# Mutating an antibody Fv against a YCII-related protein

One glutamate on a helix of the target met both chains of the starting antibody. It belonged to a mostly helical site, mixing charged and hydrophobic side chains, on a bacterial YCII-related domain-containing protein.

Target sequence: MQFLIFLYDATDAGAQERRARIRPDHLKRAEHFQHANHLLIGGALLNDAGDVIGSAAAIQFDTRAELDEWFNTDPYKLGNVWARMEVHNFRVAPHYNIQPIIKETH

Starting Fv: VH: QVQLVQSGAEVKKPGSSVKVSCKASGYDITSYHVSWVRQAPGQGLEWIGGIIAALDIINYNAKFQGRVTITVDKSTTTAYMELSSLRSEDTAVYFCARSDYFKPGLPLDVWGQGTTVTVSS VL: DIQMTQSPSSLSASVGDRVTITCKASQSKSKYVAWYQQKPGKAPKFLIYAGKRNSSGVPDRFSGSGSGTDFTLTISSLQPEDFATYFCQQAFDLPLTFGQGTKLEIK

Predicted starting complex, target first:
């Protein structure tokens, strides 16, 4: 199953500092999921001024519940960088040649 | 060898505090999730909270929020759990355990031997 | 909070029996369930994660399966050292929650 997700940051005064501190470990985990063909594309969600306000991704899992567990156990969620996830069912256009999920990569 | 070794048994009066230690060896304690879990006599397992010290991430079970403090001393490779305002129902064996937080579901792959805390008047 | 309901609460069996323990999650449809074995006076021992044995120190008679809300632990041929209490665990969201346990006793 493929999803288009938007992950909105917490808005308290410390949120940007937490994001910066946790980002190296988040990116390491993201790379792991990219190598397993789970994470298809990911990046920072920006406002008009170019400030980071969250993350966005196209991502695939066998089930919605696996996506939810991925979100709930990410360093950004555990560290209160991401406040919530907005999820859309998604189908990547055929010409992007998406590869199947690689099992046993953890 | 990856090990978690806990402090010895404690007998406490109601209203006091207890601080249980959990010394790690064979790995970098700050780079793993460290959980605290308790088991009352004849009962199941209850998660108290956890910490990822390298990231300054601390999560508490809402049931214990306000009474528990979880810390890590990197210089001694030791995690601590302090529970205050003790009651008789806090009588339990307290375990520390670790998880690789890169794994969804946070499986607890290594456990300390447990610390018996008895709260009695 | 996600509740994990185990059945049965206790089970009597003989050496050589095939034993199945079930765990039902109140909300999760994920495969990321962990199973633990606990002997009296000891810490829990990690057995299975997401249906796969911990390959170090867990006999191949232990297997896990399930997805959605229903998960099983199976012991294909019960040995004397397998008489213990078994727990399932989830972290679909915090707090981590455990099943209430299944006590496996000698018949």
């Amino acid at each position: 199953m493929q999803f288009l997700i938007f992950l909105y940051d917490a808005t308290d005064a410390g949120a940007q500092e937490r994001r910066a501190r946790i980002r190296p470990d988040h990116l390491k985990r993201a790379e792991h999921f990219q190598h397993a063909n789970h994470l298809l594309i990911g990046g920072a969600l920006l406002n008009d001024a170019g400030d980071v306000i969250g993350s966005a991704a196209a991502i695939q899992f066998d089930t919605r519940a696996e996506l939810d567990e991925w979100f709930n156990t990410d360093p950004y969620k555990l560290g209160n960088v991401w406040a919530r996830m907005e999820v859309h069912n998604f189908r990547v256009a055929p010409h992007y040649n998406i590869q199947p999920i690689i099992k046993e990569t953890h | 060898q990856v090990q978690l070794v806990q402090s010895g048994a404690e007998v406490k009066k109601p209203g006091s505090s207890v601080k249980v230690s959990c010394k790690a060896s064979g790995y970098d304690i700050t780079s793993y999730h460290v959980s605290w879990v308790r088991q009352a006599p004849g009962q199941g397992l209850e998660w108290i909270g956890g910490i990822i010290a390298a990231l300054d991430i601390i999560n508490y079970n809402a049931k214990f929020q306000g009474r528990v403090t979880i810390t890590v001393d990197k210089s001694t490779t030791t995690a601590y759990m302090e529970l205050s305002s003790l009651r008789s129902e806090d009588t339990a064996v307290y375990f520390c355990a670790r998880s690789d937080y890169f794994k969804p579901g946070l499986p607890l792959d290594v456990w300390g031997q447990g610390t018996t805390v008895t709260v009695s008047s | 909070d996600i509740q994990m309901t185990q059945s049965p609460s206790s089970l009597s069996a003989s050496v050589g029996d095939r034993v199945t323990i079930t765990c039902k999650a109140s909300q999760s449809k994920s495969k990321y369930v962990a199973w633990y074995q606990q002997k009296p006076g000891k810490a829990p021992k990690f057995l299975i994660y997401a249906g796969k044995r911990n390959s170090s120190g867990v006999p191949d008679r232990f297997s896990g399966s399930g997805s959605g809300t229903d998960f099983t632990l199976t012991i294909s041929s019960l040995q004397p050292e397998d008489f213990a209490t078994y727990f399932c665990q989830q972290a679909f969201d915090l707090p981590l929650t455990f099943g209430q346990g299944t006590k496996l006793e000698i018949k």

Heavy- and light-chain residues carry the prefixes H: and L:, while target residues carry none. Numbering runs sequentially along each chain. Every structure and every shift in binding was computed, and none was checked by experiment. Each round was compared with the baseline, the best design up to that point.

## Round 1: L:S30Y

L:S30Y made a far poorer predicted binder. In CDR-L1, L:Ser30 had rested against Ala65 and Glu69 and hydrogen-bonded to the latter. The variant could not be placed reliably on the target, but a tyrosine ring was plausibly too large for this spot. Serine stayed.

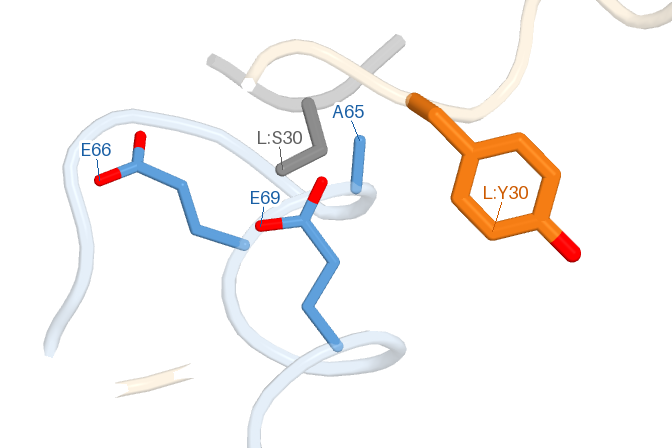
L:S30Y beside Ala65, Glu66 and Glu69, with the old side chain gray, the new one orange and target residues blue. Only one of the repeated predictions is pictured each time, with dashes for its possible hydrogen bonds; only those that persist from model to model count as bonds in the text.

## Round 2: H:H33Y

With H:H33Y, predicted affinity rose. H:His33 in CDR-H1 had made no lasting contact, whereas tyrosine reached Leu78, probably covering more of that hydrophobic side chain. Elsewhere, H:Phe102 gained contact with His32, H:Pro104 with Trp70, and L:Lys52 with His106. This variant became the baseline.

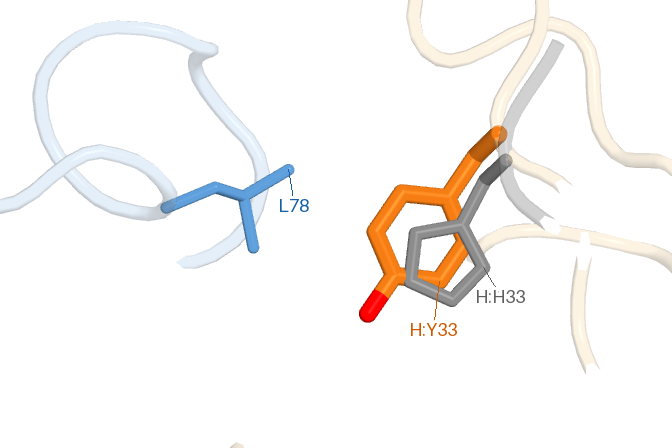
H:H33Y shown with the target's Leu78.

## Round 3: H:I57S, H:F102D and L:Y32G

Computed binding went down sharply when H:I57S, H:F102D and L:Y32G were combined. H:Ile57 in CDR-H2 had covered Ile22, Pro75, Leu78 and Gly79. H:Phe102 in CDR-H3 had lain against Lys28, Arg29 and His32, and L:Tyr32 against Glu66 and Glu69. No dependable complex emerged. Removing so much packing surface was a likely cause, though no single mutation could be blamed, and all were discarded.

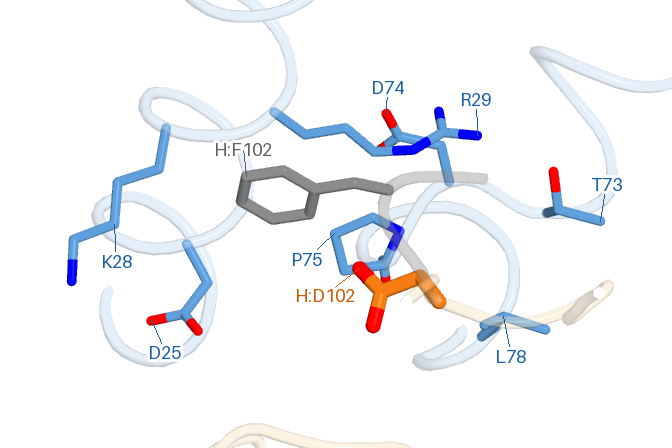
H:F102D laid onto the earlier design's pose, among target residues including Asp25, Lys28 and Arg29.

## Round 4: L:K52N

L:K52N was predicted to weaken binding greatly. L:Lys52 in CDR-L2 had leaned on His106, the target's last residue. Asparagine found no regular partner, and H:Pro104 also lost Trp70. Lysine's reach or charge may have mattered, although these modest contact changes hardly explained so large a drop. The baseline stood.

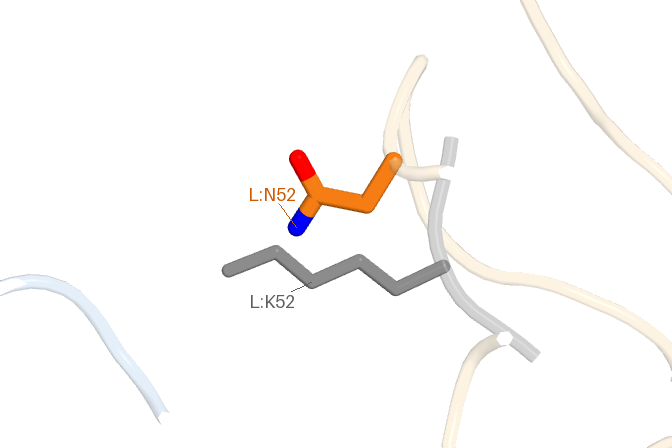
L:K52N, with the old binder laid onto the new pose and no target residue near enough to draw.

## Round 5: H:I57V, L:Y32D and L:L94E

Together, H:I57V, L:Y32D and L:L94E gave a much poorer predicted binder. The variant had no trustworthy pose, so only the old contacts offered clues. Valine shortened a well-packed isoleucine, aspartate put negative charge where L:Tyr32 had met Glu66 and Glu69, and glutamate replaced the CDR-L3 leucine touching Leu78. Charge repulsion and lost hydrophobic contact could both have contributed. None was kept.

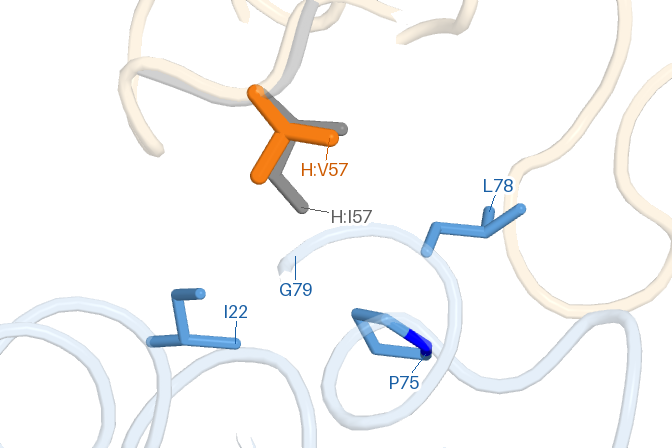
H:I57V laid onto the earlier design's pose, with Ile22, Pro75, Leu78 and Gly79.

## Round 6: L:K52N and L:F92Y

Predicted affinity fell steeply with L:K52N and L:F92Y. In CDR-L3, L:Tyr92 kept the phenylalanine's Glu69 contact and backbone hydrogen bond to Asn72, gave up Ala65 and hydrogen-bonded to Asp68. Meanwhile L:Asn52 again lacked the His106 contact, and L:Ser30 lost Ala65, Glu66 and its bond to Glu69. Because L:K52N had been costly alone, the tyrosine's own effect remained unclear. The pair was dropped.

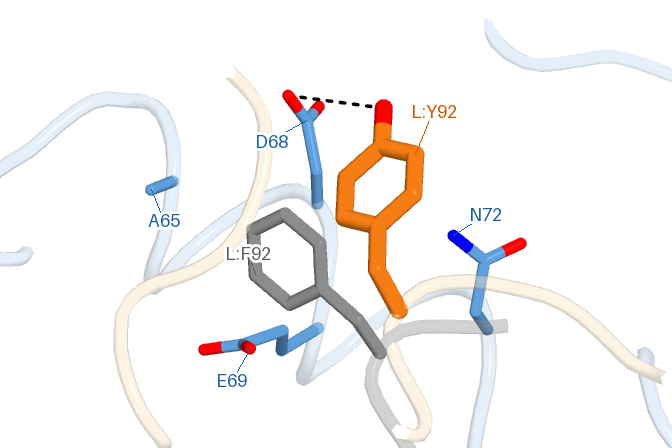
L:F92Y with Ala65, Asp68, Glu69 and Asn72.

## Round 7: H:L55F and H:Y101N

The variant carrying H:L55F and H:Y101N was predicted to bind far worse. H:Leu55 had fitted against Ile22 and Asp25, its backbone bonded to Arg21. H:Tyr101 had touched Pro75 and hydrogen-bonded to Asp25 and, through its backbone, Arg29. The new binding geometry was uncertain. Phenylalanine may have crowded its site, or asparagine may have been too short to stand in for tyrosine. The baseline was unchanged.

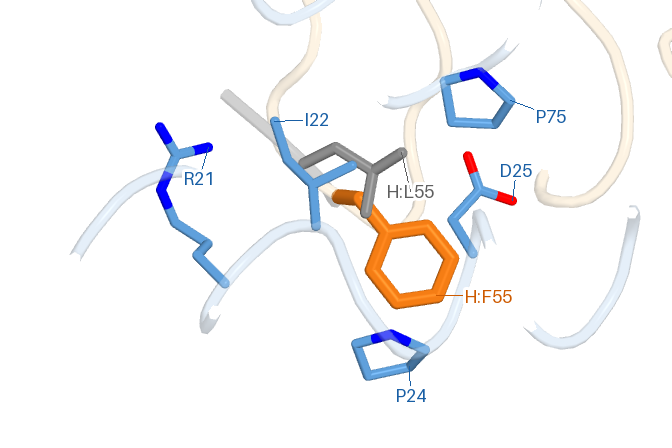
H:L55F with Arg21, Ile22, Pro24, Asp25 and Pro75.

## Round 8: H:D56R, H:F102M and H:P104E

Computed binding went up with H:D56R, H:F102M and H:P104E. H:Asp56 had formed a salt bridge with Arg21. Arginine bridged to Glu17 instead, while still lying against the like-charged Arg21. Flexible H:Met102 kept Lys28 and Arg29 and exchanged His32 for Asp25, and H:Glu104 retained Phe33 but not the proline's contacts with Glu69 and Trp70.

H:Tyr101 also settled against Asp25, while light-chain contacts with Ala65, Glu66 and His106 were lost. Credit for the net gain could not be divided, and all three mutations entered the baseline.

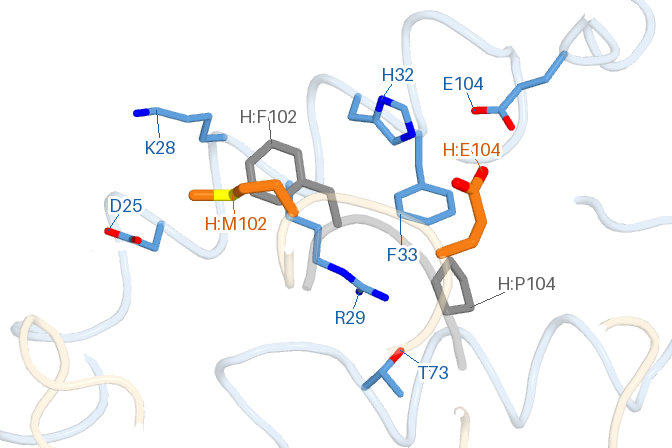
H:F102M and H:P104E among target residues including Asp25, Lys28, Arg29, His32 and Phe33.

## Round 9: H:R56D and L:Y32F

Pairing H:R56D with L:Y32F was predicted to weaken binding. Aspartate recovered the Arg21 salt bridge at the expense of the one to Glu17. L:Phe32 pressed on Glu66, which the tyrosine had by now only grazed, but L:Ser30 lost its hydrogen bonds to Glu69. Either mutation could have been responsible, and the pair was set aside.

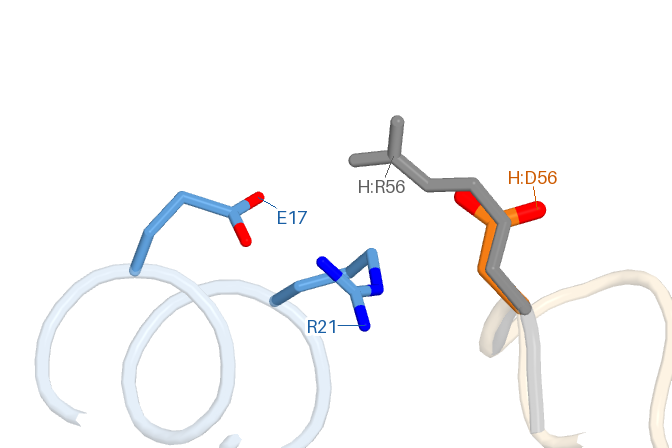
H:R56D with the target's Glu17 and Arg21.

## Round 10: L:F92L and L:L94G

L:F92L with L:L94G produced a poorer predicted binder. L:Leu92 kept Glu69 and added Asp68, but L:Gly94, having no side chain, let go of Leu78. L:Tyr32 regained Glu66, and L:Ser30 lost its backbone bond to Glu69. Uncovering Leu78 was a plausible cost, consistent with round 5, though never tested alone. Neither mutation was retained.

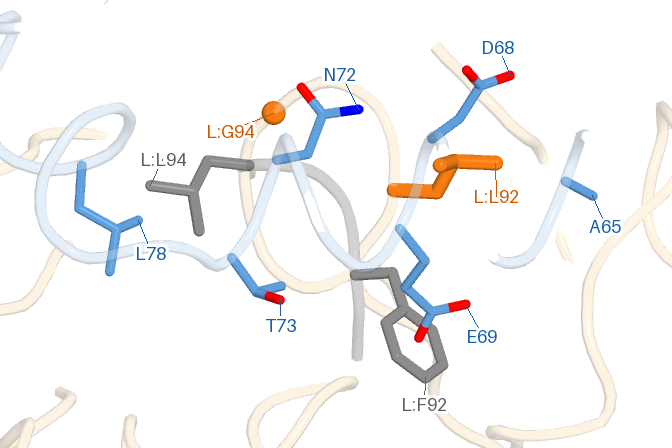
L:F92L and L:L94G near target residues including Asp68, Glu69 and Leu78.

## Round 11: H:R56D, H:K103T and H:E104P

Predicted affinity fell after H:R56D, H:K103T and H:E104P. H:Asp56 again traded the Glu17 bridge for one to Arg21. H:Thr103, like the lysine before it, only skimmed the target, and H:Pro104 touched Glu69 as well as Phe33. The light chain gained some contacts, but L:Ser30 lost its bonds to Glu69 and H:Tyr101 its packing against Asp25. Taken with round 9, this hinted that arginine suited H:56 better than aspartate. The baseline held.

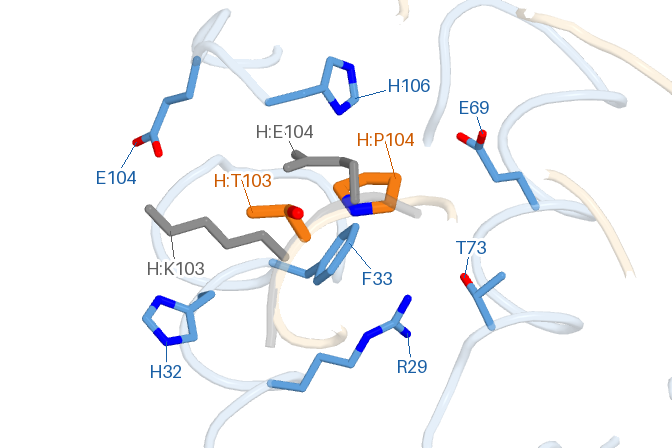
H:E104P and H:K103T with target residues including Arg29, His32, Phe33 and Glu69.

## Round 12: H:L106F and L:R53P

H:L106F and L:R53P sent computed binding far down. H:Phe106 kept the leucine's contact with Thr73 and added Leu78. L:Pro53 brushed Thr105 and His106, where arginine had made no stable contact. Among other shifts, H:Glu104 came near the like-charged Glu66, and L:Ser30 lost its backbone bond to Glu69. That repulsion, or distortion of CDR-L2 by the rigid proline, may have outweighed the added packing. Both mutations were rejected.

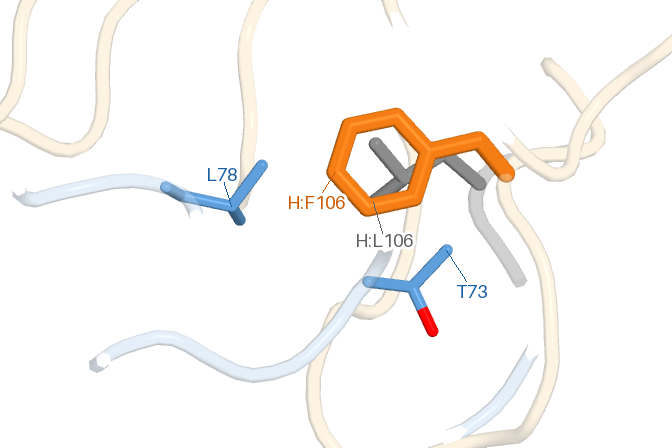
H:L106F beside Thr73 and Leu78.

## Round 13: L:S30R

On its own, L:S30R was predicted to weaken binding severely. Serine had hydrogen-bonded to Glu69 through both side chain and backbone, whereas arginine merely grazed Ala65. A positive charge might seem suited to this acidic helix, yet no salt bridge formed. As with tyrosine in round 1, bulk was the likely problem, and serine remained.

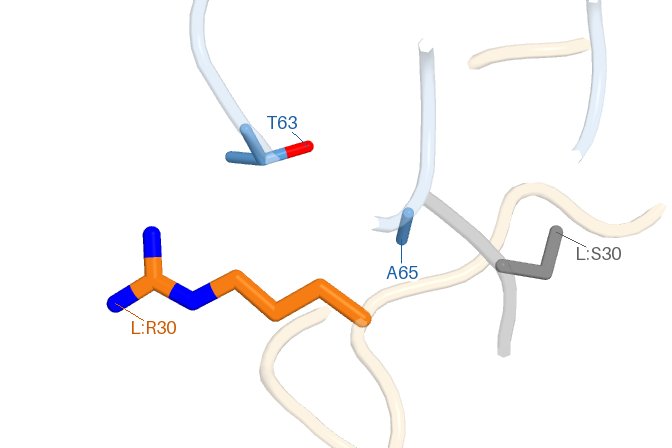
L:S30R with Thr63 and Ala65, the old binder laid onto the new pose.

## Round 14: H:L55E

The H:L55E variant was predicted to bind much worse. Glutamate lost the leucine's packing against Ile22 and Asp25 and its backbone bond to Arg21, which it now scarcely reached. Neighbouring H:Arg56 gained a backbone bond to Arg21 but lost the Glu17 bridge. A carboxylate was probably ill suited to a place between hydrophobic Ile22 and acidic Asp25. Leucine was kept.

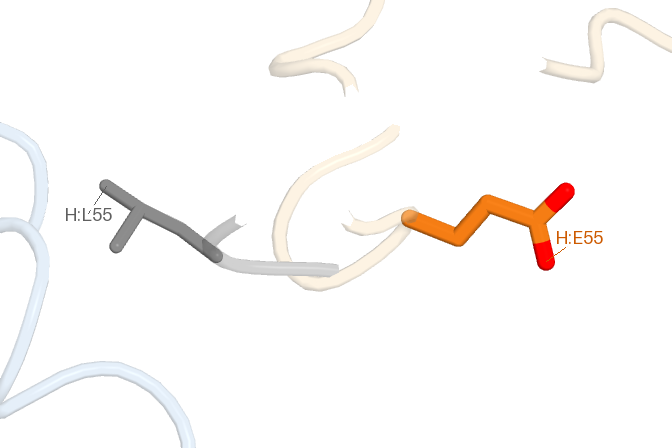
H:L55E, with the old binder laid onto the new pose and no target residue within drawing range.

## Round 15: L:K29I and L:Y32F

L:K29I and L:Y32F yielded a better predicted binder. L:Lys29 had lightly touched Ala65 and Glu69, and isoleucine only brushed Ala65. L:Phe32 lay against Glu66 and Glu69, both of which tyrosine had just skimmed. L:Ser30 and L:Phe92 gained Ala65, and Glu69 exchanged its hydrogen bonds with L:Ser30 for one with the H:Gly105 backbone.

Closer packing along this helix may have explained the gain. Since L:Y32F had also appeared in the poorer variant of round 9, it could not be credited alone. Both mutations were carried forward.

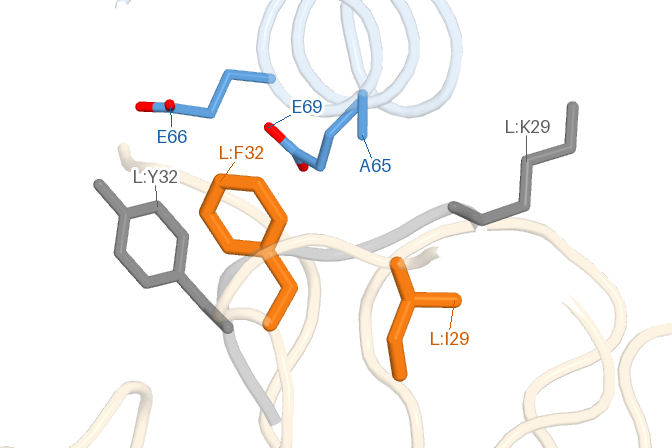
L:Y32F and L:K29I with Ala65, Glu66 and Glu69.

## What the target wanted from a binder

The best design came from round 15 and was predicted to bind far better than the start. It carried H:H33Y, H:D56R, H:F102M, H:P104E, L:K29I and L:Y32F.

Final Fv: VH: QVQLVQSGAEVKKPGSSVKVSCKASGYDITSYYVSWVRQAPGQGLEWIGGIIAALRIINYNAKFQGRVTITVDKSTTTAYMELSSLRSEDTAVYFCARSDYMKEGLPLDVWGQGTTVTVSS VL: DIQMTQSPSSLSASVGDRVTITCKASQSISKFVAWYQQKPGKAPKFLIYAGKRNSSGVPDRFSGSGSGTDFTLTISSLQPEDFATYFCQQAFDLPLTFGQGTKLEIK

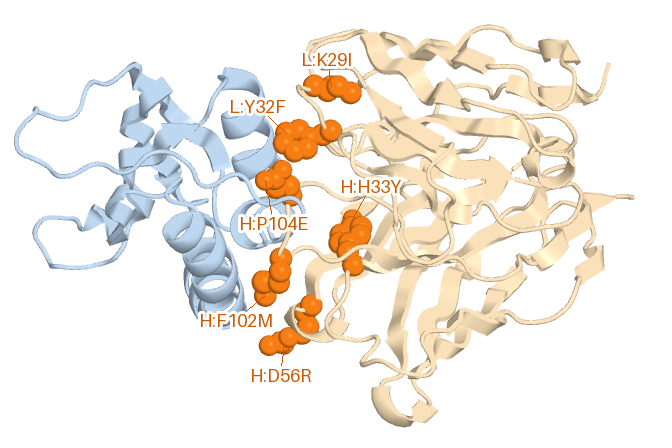
The whole final complex, with the target pale blue, the binder pale orange and side chains that differ from the start as orange spheres.

The predictions favored hydrophobic and aromatic cover around Leu78, supplied by H:Tyr33, H:Ile57 and L:Leu94, with H:Asn59 bonding to its backbone. H:H33Y was the only gain traced to a single mutation. Along Arg21 to Phe33, they favored a nonpolar H:Leu55, a hydrogen-bonding H:Tyr101 and, as a group, the long side chains of H:Arg56, H:Met102 and H:Glu104.

On the acidic helix around Glu69, the preferred arrangement relied on packing and backbone hydrogen bonds. It placed a small serine at L:30, aromatic rings at L:32 and L:92, the H:Gly105 backbone against Glu69 and H:Leu106 on Thr73.

The predictions argued most directly against bulk at L:30, glutamate at H:55 and asparagine in place of L:Lys52, even though that lysine made no steady contact in the final model. Less certainly, because the mutations came in groups, they disfavored tiny or acidic residues at L:32 and L:94, aspartate at H:102, shorter side chains at H:57 and H:101, and the pairing of H:Phe106 with L:Pro53.